The target is a CHRD domain-containing protein from Pseudomonadota, with this sequence: MTHIRKAAAAAALTALALVAGCANTPLDPNVAAMRASLSGMSEVPQVATQGMGEAEVWLNKQTNVLKWKVTYSGLSGPATMGHFHGPAVAGVNAGVVVPFQNPVTSPIEGQTTITAAQAKELTSGLWYINIHTAANRGGEIRGQVLPR

The starting design is a helical minibinder of 73 residues: MKSILERLQPKNEEEFKKKLIKEVKKKLPGYTDKEIKEFAIYAWMSRGKVKKMTEEEFYQKLKEYVKYMRASR

Predicted starting complex, target first:
Amino acid sequence: MTHIRKAAAAAALTALALVAGCANTPLDPNVAAMRASLSGMSEVPQVATQGMGEAEVWLNKQTNVLKWKVTYSGLSGPATMGHFHGPAVAGVNAGVVVPFQNPVTSPIEGQTTITAAQAKELTSGLWYINIHTAANRGGEIRGQVLPR
Amino acid sequence: MKSILERLQPKNEEEFKKKLIKEVKKKLPGYTDKEIKEFAIYAWMSRGKVKKMTEEEFYQKLKEYVKYMRASR
């Protein structure tokens, strides 16, 4: 009973090198950065308008502080109101969840604290922003708030 | 090594926005006041993380965020 085995020294100098990549990580994973693109085609019913807008939306997921900046141009007349609405998917209307404070002239900036349930709706893509005018009392431009 | 927040010592968000616009315009041509201000809002909400970053890391995050903003147009 004799086992003759030659020990071969194998140099394993490779394969365990970690992939040292620059991951594209958010500035702060506790702050959700979200965006909306507002158009008349997203209103329900659809609105023919040259109006367009964009919103930047931030949520601190630990404090539930919500902040926003909305810009728009090309509306049929002065904006009269603006809101966050939800919960609803695109193509579905919902009630007001956060009204914007006057004045609603562009840029609209604001903040508030929302509930944990509202934060889950928002981060799930179930909130939208819209802007109202005298000619379009139900809203002239609208967009879902989506993570990016 | 100082963070951007430690160096600029802004008293509030509005002062941070104004100071950051000046700093970025000196260091990084090609960014608009709007883009810098929007990143400043995000960075202010994230102060706890920002004060632990080097300035180089902070500017890298600004570039990435603006790239993300531009990609959604």
């Amino acid at each position: 009973m004799t086992h003759i085995r030659k020990a071969a020294a194998a140099a394993a100098l490779t394969a365990l090198a970690l992939v040292a990549g620059c991951a594209n990580t958010p500035l702060d994973p506790n702050v959700a950065a979200m965006r909306a693109s507002l158009s008349g085609m997203s209103e329900v019913p659809q609105v023919a308008t040259q109006g367009m807008g964009e919103a930047e939306v931030w949520l601190n997921k630990q404090t539930n502080v919500l902040k926003w900046k909305v810009t728009y141009s090309g509306l049929s007349g002065p904006a009269t109101m603006g809101h966050f609405h939800g919960p609803a998917v695109a193509g579905v209307n919902a009630g007001v969840v956060v009204p914007f404070q006057n004045p609603v002239t562009s840029p609209i900036e604001g903040q508030t604290t929302i509930t944990a349930a509202q934060a889950k709706e928002l981060t799930s893509g179930l909130w939208y922003i819209n802007i109202h005018t005298a000619a379009n009392r139900g809203g002239e431009i609208r967009g879902q708030v989506l993570p990016r | 090594m100082k963070s951007i927040l430690e160096r600029l010592q802004p008293k509030n968000e509005e002062e941070f926005k104004k100071k950051l616009i000046k700093e970025v315009k000196k260091k990084l041509p090609g960014y608009t006041d709007k883009e810098i201000k929007e990143f400043a809002i995000y960075a202010w909400m994230s102060r706890g993380k920002v004060k632990k970053m080097t300035e180089e890391e902070f500017y890298q995050k600004l570039k990435e965020y603006v790239k993300y903003m531009r990609a959604s147009r």

The site on the target combines β-strands with an adjoining loop. Val31 and Trp58 offer a nonpolar surface on the strands, near the charged side chains of Glu56, Lys67, Lys69 and Glu109. The loop presents Thr25, Leu27 and Asp28, and Arg148 reaches the site from the end of the chain. The binder meets this surface mainly with its third and fourth helices.

All structures and outcomes here are computed, with a model's assessment of the interface standing in for measurement. Each candidate is made from, and compared with, the best design so far, called the working design.

The first candidate carries Tyr68Ile, in the binder's fourth helix, where the tyrosine rests against the target's Arg148. The mutation is predicted to impair binding, and the starting design stays in place. No reliable arrangement of the two chains emerges, so new contacts cannot be assigned. An aromatic ring can lie flat against arginine, and this version of the binder may draw some support from that contact.

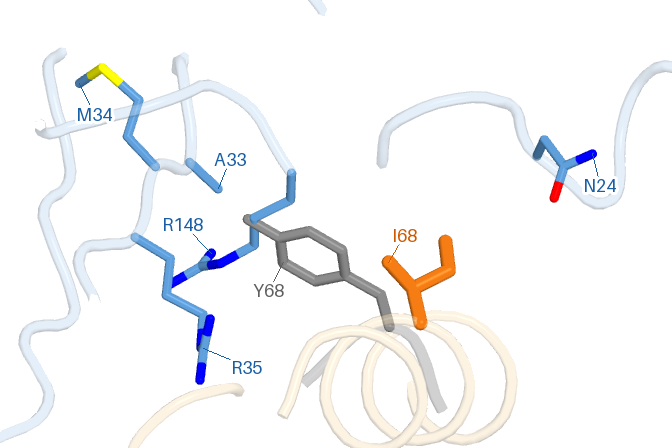
Tyr68Ile near the target's Ala33, Arg35 and Arg148, with the old side chain in gray, the new one in orange and target residues in blue. Each close-up shows one of several predicted models, with close polar atoms joined by dashes; only those that persist from model to model count as bonds in the text.

Tyr42Asp alters a third-helix residue that hydrogen-bonds to the backbone of the target's Leu27 and lies against Leu27, Val31 and Trp58. It is predicted to destabilize the complex and is set aside. The binder's placement becomes uncertain. Aspartate is probably too short to reproduce the hydrogen bond, and its charge is poorly suited to nonpolar neighbors.

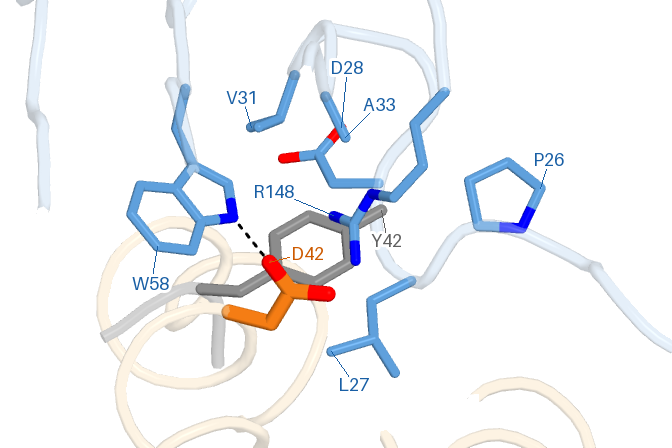
Tyr42Asp with the target's Leu27, Val31 and Trp58.

One turn along, the binder's Met45 nestles among the target's Val31, Trp58, Asn60, Val65 and Lys67. Met45Leu keeps the position hydrophobic. This candidate is predicted to impair binding severely, and it yields no trustworthy bound structure. Shape is a likely cause, since methionine is slender and flexible, whereas leucine forks and has less reach.

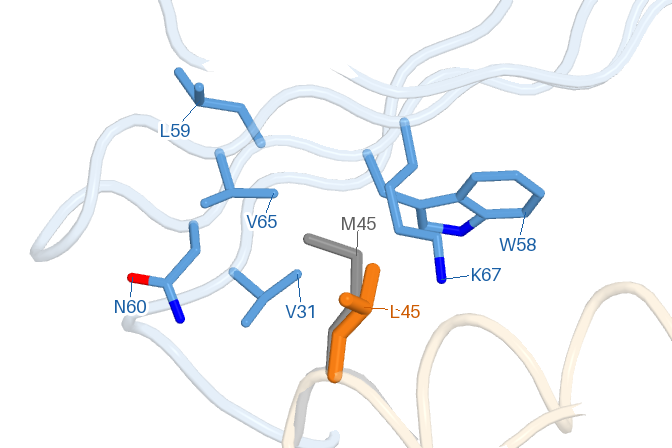
Met45Leu, overlaid on the working design's pose, among the target's Val31, Trp58 and Val65.

Met45Tyr offers an aromatic ring to the same cluster around the target's Val31 and Trp58. A large loss of stability is predicted, with no dependable picture of where the tyrosine would sit. The broad, rigid ring may not fit a space into which methionine can bend.

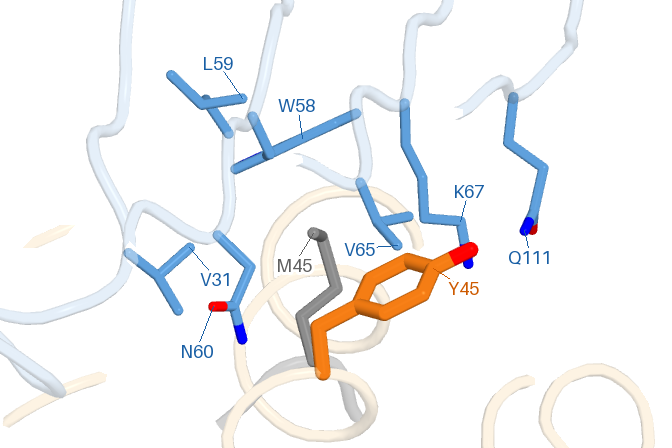
Met45Tyr, superimposed on the working design's pose, near the target's Trp58, Asn60 and Lys67.

Next door, the binder's Ser46 sits against Leu27 and Asp28 of the target loop, and Ser46Tyr replaces it with a much larger residue. The mutation is predicted to destabilize the complex greatly. The model cannot settle on a binding mode, plausibly because the helix runs too close to the loop to leave room for a ring.

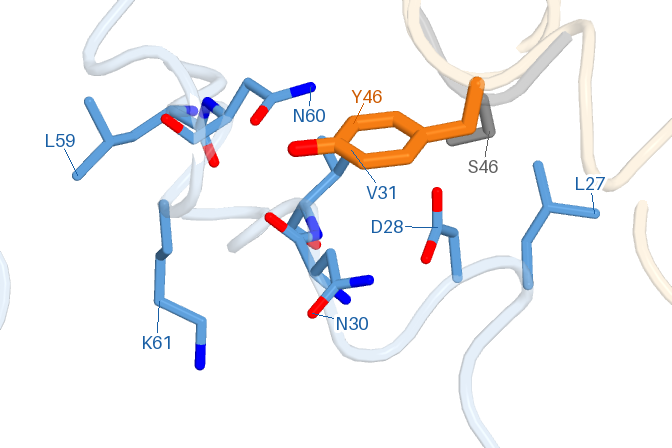
Ser46Tyr, overlaid on the working design's pose, beside the target's Leu27, Asp28 and Val31.

Ile41Leu rearranges a third-helix side chain that contacts the target's Trp58 and Lys67. Predicted binding is much weaker, and the bound geometry is left unresolved. The two residues have the same atoms but branch at different carbons, which suggests that the precise fit against the target matters beyond hydrophobicity alone.

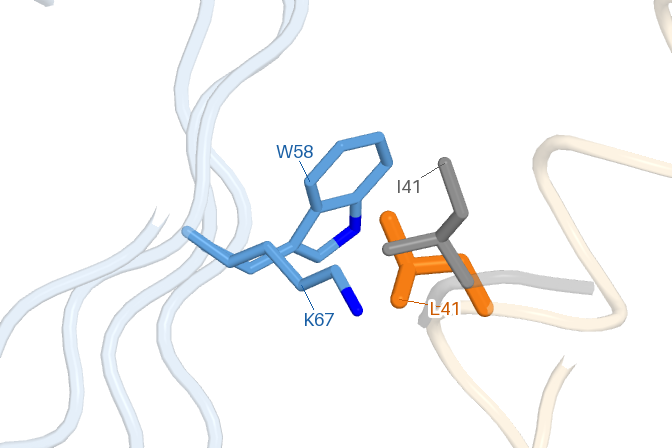
Ile41Leu next to the target's Trp58 and Lys67.

The binder's Glu38, also in the third helix, has mixed surroundings. It forms a salt bridge with the target's Lys69 and leans on Trp58, but also presses against the negatively charged Glu56. Glu38Asn shortens and neutralizes it, and is predicted to impair binding sharply. No convincing complex results. The salt bridge and packing presumably outweigh any relief from repulsion.

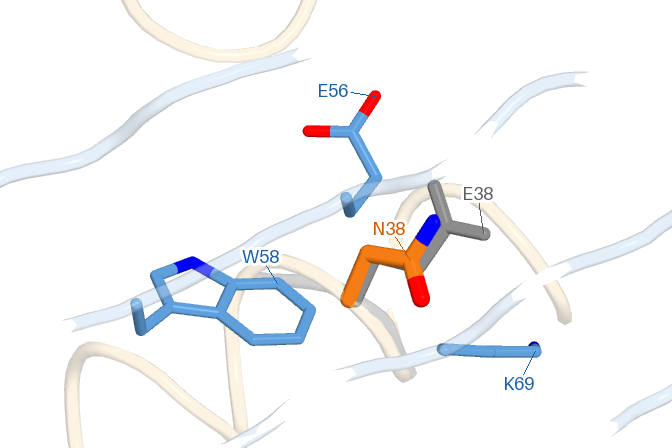
Glu38Asn, placed on the working design's pose, with the target's Glu56, Trp58 and Lys69.

Met45Ile returns to the methionine lying among the target's Val31, Trp58 and Val65. Isoleucine is predicted to destabilize the complex considerably, and its contacts cannot be read with confidence. Because it branches right beside the backbone, it probably adds bulk at the base of the side chain while falling short at the tip.

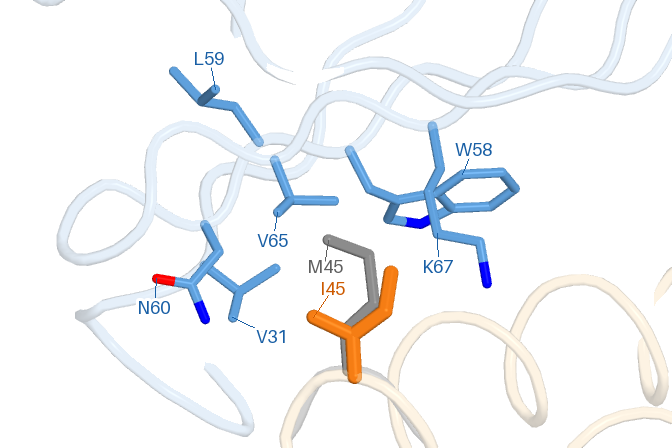
Met45Ile, overlaid on the working design's pose, among the target's Val31, Trp58 and Val65.

Met45Glu puts an unbranched acid at that position, where methionine touches the target's Lys67 as well as the nonpolar cluster. Here too the prediction is a steep decline in binding, without a well-defined orientation for the binder. Pairing with the lysine is conceivable, but it seems not to repay the cost of stripping water from a carboxylate.

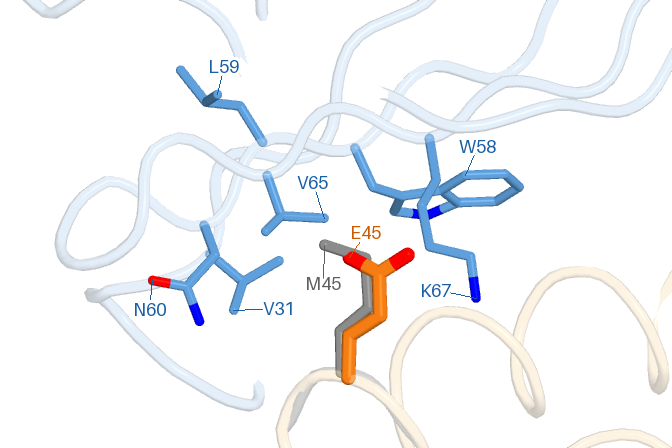
Met45Glu, superimposed on the working design's pose, near the target's Val31, Trp58 and Lys67.

Met53, in the loop after the binder's third helix, joins Phe39 and Val50 in surrounding the target's Leu27. Met53Arg is predicted to impair binding severely, so the starting sequence remains the working design. The modelled complex is too uncertain to interpret in detail, though a charged group would be expected to make a poorer cover for leucine.

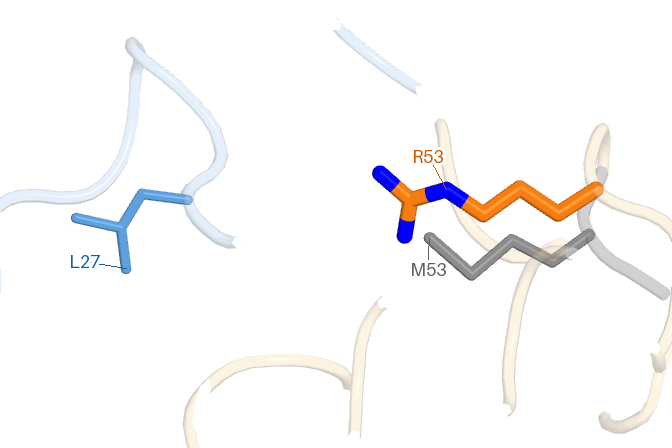
Met53Arg beside the target's Leu27.

Glu64Asn changes a fourth-helix residue that only grazes the target's Thr25. Predicted binding is essentially unchanged, and the mutation is not carried forward. The asparagine does form a hydrogen bond to the backbone of the target's Ala23. At the edge of an interface, such a bond may merely replace one with water and add little.

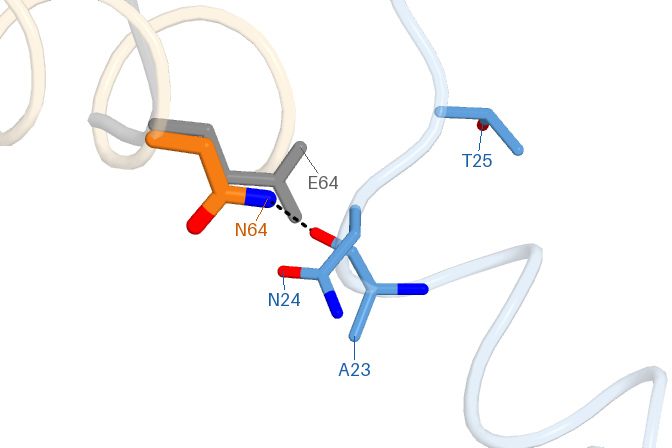
Glu64Asn with the target's Ala23, Asn24 and Thr25.

Lys34Asp reverses a charge in the binder's third helix, where the lysine makes only glancing contact with the target's Lys69 and Thr71. This candidate is predicted to improve binding greatly and becomes the working design. Asp34 forms a salt bridge with Lys69, and the binder's Lys37 gains one with the target's Glu109. The likely benefit is that a positive charge near Lys69 has given way to a negative partner, with possible help from the neighboring new pair.

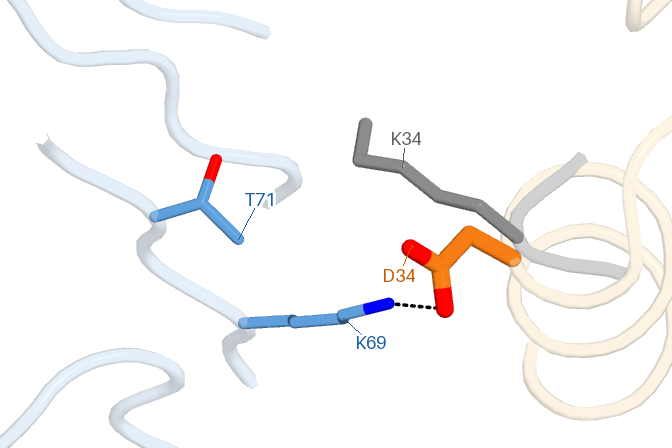
Lys34Asp near the target's Lys69 and Thr71.

With Asp34 in place, the binder's Met45 contacts the target's Val31, Trp58, Leu59, Asn60 and Lys67. Met45Asp is predicted to destabilize this complex strongly, leaving no credible bound arrangement. Aspartate is both short and charged. Taken with the other substitutions here, the result points to a need for length, flexibility and nonpolar character together.

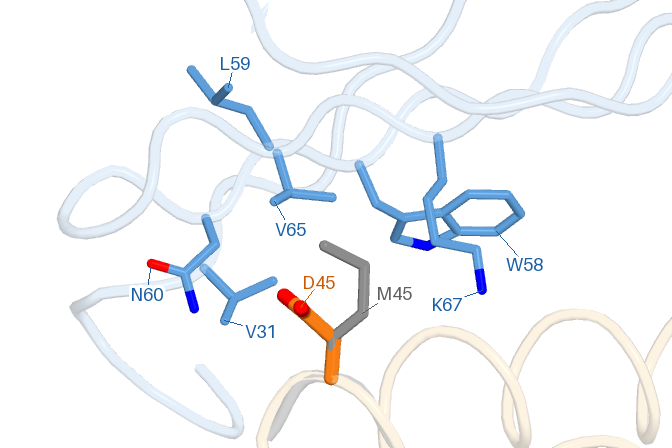
Met45Asp, overlaid on the working design's pose, among the target's Val31, Trp58 and Leu59.

The binder's Lys37 pairs with the target's Glu109 but also lies close to the positive charge of Lys69. Lys37Asp flips the charge of this third-helix residue. It is predicted to stabilize the complex and joins Lys34Asp in the working design. Asp37 now bridges to Lys69, at the price of sitting near the like-charged Glu109, while Lys17 in the binder's second helix takes over the salt bridge to that glutamate. The exchange probably pays because Lys69 gains a partner and Glu109 still has one.

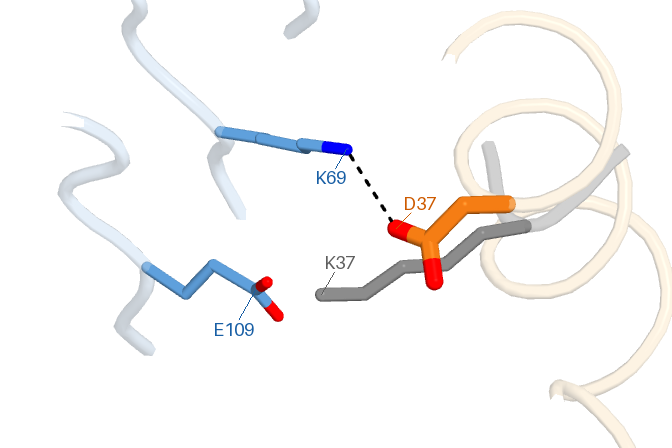
Lys37Asp with the target's Lys69 and Glu109.

Tyr68Ile is now applied to the design carrying both aspartates, in which the tyrosine still rests on the target's Arg148. This time it is predicted to improve binding, and it is kept. Isoleucine hardly reaches Arg148, but the binder's Met69 now lies against that arginine and Ser72 hydrogen-bonds to it. The binder's Tyr65 gains contact with the target's Ala33 and loses its hydrogen bond to Glu56. Perhaps the added salt bridges hold the binder well enough for the fourth helix to give up the ring and resettle. A mutation's effect can depend on the sequence around it.

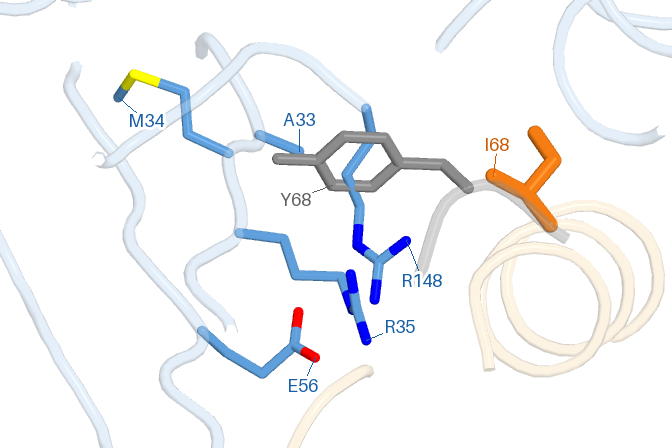
Tyr68Ile near the target's Ala33, Glu56 and Arg148.

Tyr65Glu replaces a fourth-helix ring that touches the target's Ala33 and Arg148 and hydrogen-bonds to Trp58. The predicted stability of the complex stays about level, so the working design retains tyrosine. Glu65 forms a salt bridge with Arg148, the binder's Ser72 shifts its hydrogen bond from Arg148 to the target's Arg35, and the binder's Val50 loses contact with the target's Leu27. These gains and losses appear to cancel.

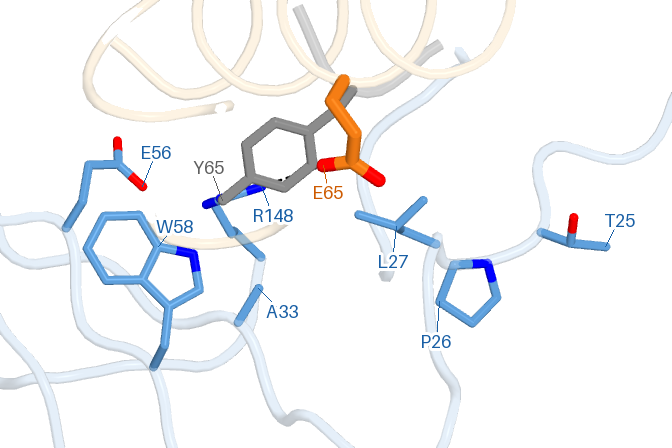
Tyr65Glu with the target's Ala33, Trp58 and Arg148.

Tyr42Phe removes just the hydroxyl from the binder tyrosine that hydrogen-bonds to the target's Leu27 backbone and lies against Leu27, Val31 and Trp58. The mutation is predicted to impair binding heavily and is dropped. Phenylalanine preserves the packing and also reaches the target's Ala33, but the hydrogen bond is gone, and the binder's Tyr65 loses its own contact with Ala33. Together with Tyr42Asp, this suggests that the position needs both the ring and the hydrogen-bonding group at its tip.

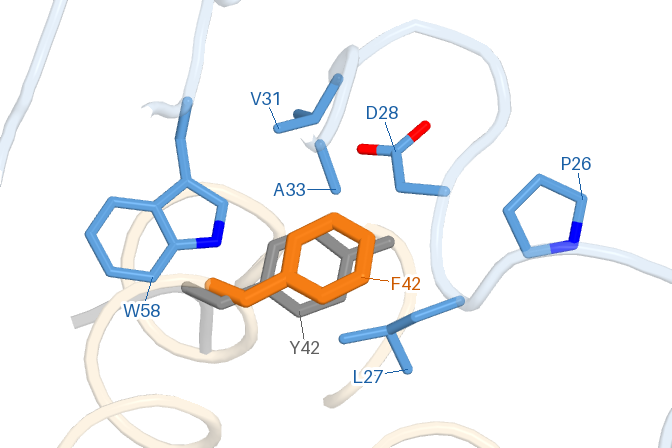
Tyr42Phe among the target's Leu27, Val31, Ala33 and Trp58.

Asp34Gly takes away a binder side chain that forms a salt bridge with the target's Lys69. The complex is predicted to be far less stable, and Asp34 stays. The glycine variant cannot be placed reliably on the target. Loss of the charge pair is a likely contributor, and glycine's flexible backbone may also loosen the third helix.

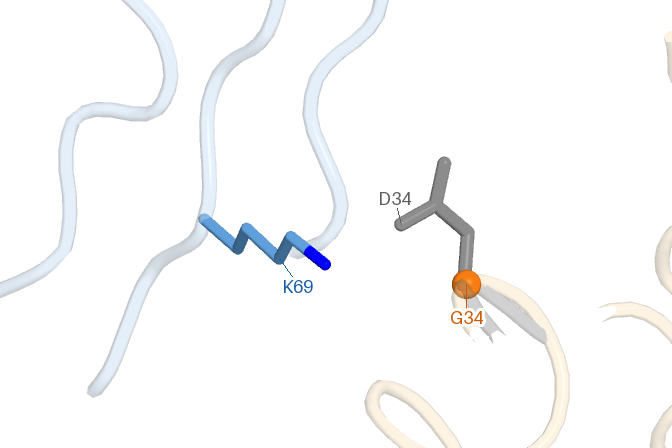
Asp34Gly, superimposed on the working design's pose, beside the target's Lys69.

In the binder's second helix, Glu13 makes a salt bridge with the target's Lys67. Glu13Phe substitutes an uncharged aromatic ring. It is predicted to destabilize the complex severely and is not adopted. With no dependable structure to inspect, the simplest inference is that the ring cannot make up for the lost attraction to the lysine.

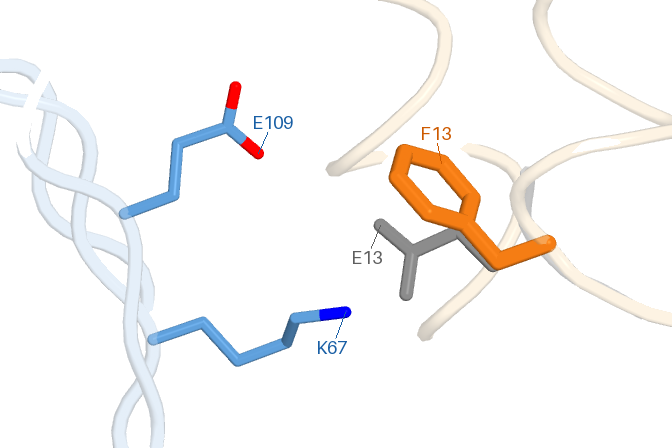
Glu13Phe near the target's Lys67 and Glu109.

The best design of the series carries Lys34Asp, Lys37Asp and Tyr68Ile. It is predicted to bind far better than the starting design, and its interface is modelled with confidence. Its sequence is: MKSILERLQPKNEEEFKKKLIKEVKKKLPGYTDDEIDEFAIYAWMSRGKVKKMTEEEFYQKLKEYVKIMRASR

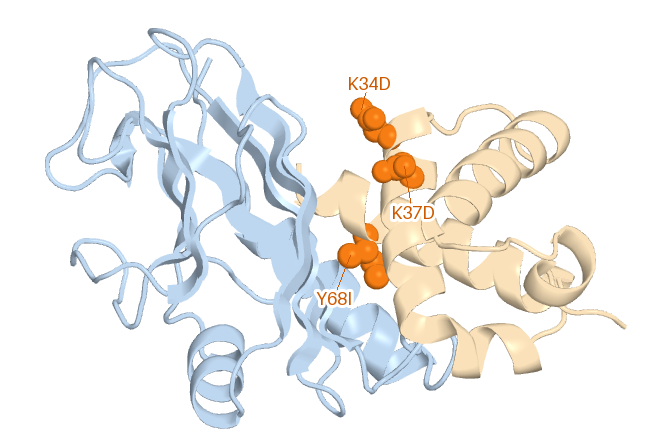
The whole final complex, with the target in pale blue, the binder in pale orange and the side chains that differ from the start as orange spheres.

For this target, the predictions favor a binder whose third helix fits closely over the target's Val31 and Trp58. That means a β-branched isoleucine at binder position 41, a tyrosine with its hydroxyl at 42, and a long, flexible methionine at 45. Beside the target's Leu27, they favor keeping the binder's small Ser46 and nonpolar Met53. Added bulk or charge in this core is best avoided, and even conservative swaps at 41, 42 and 45 carry large predicted costs.

Around the core, the predictions favor acidic side chains facing the target's lysines: the binder's Glu13 for Lys67, and its Asp34, Asp37 and Glu38 for Lys69. Positive charges near Lys69 are disfavored, while the binder's Lys17 can pair with the target's Glu109. The fourth helix appears more forgiving. Binder positions 64 and 65 each accept a different polar residue with little predicted change, and isoleucine is preferred to tyrosine at 68 in the design that already has both aspartates.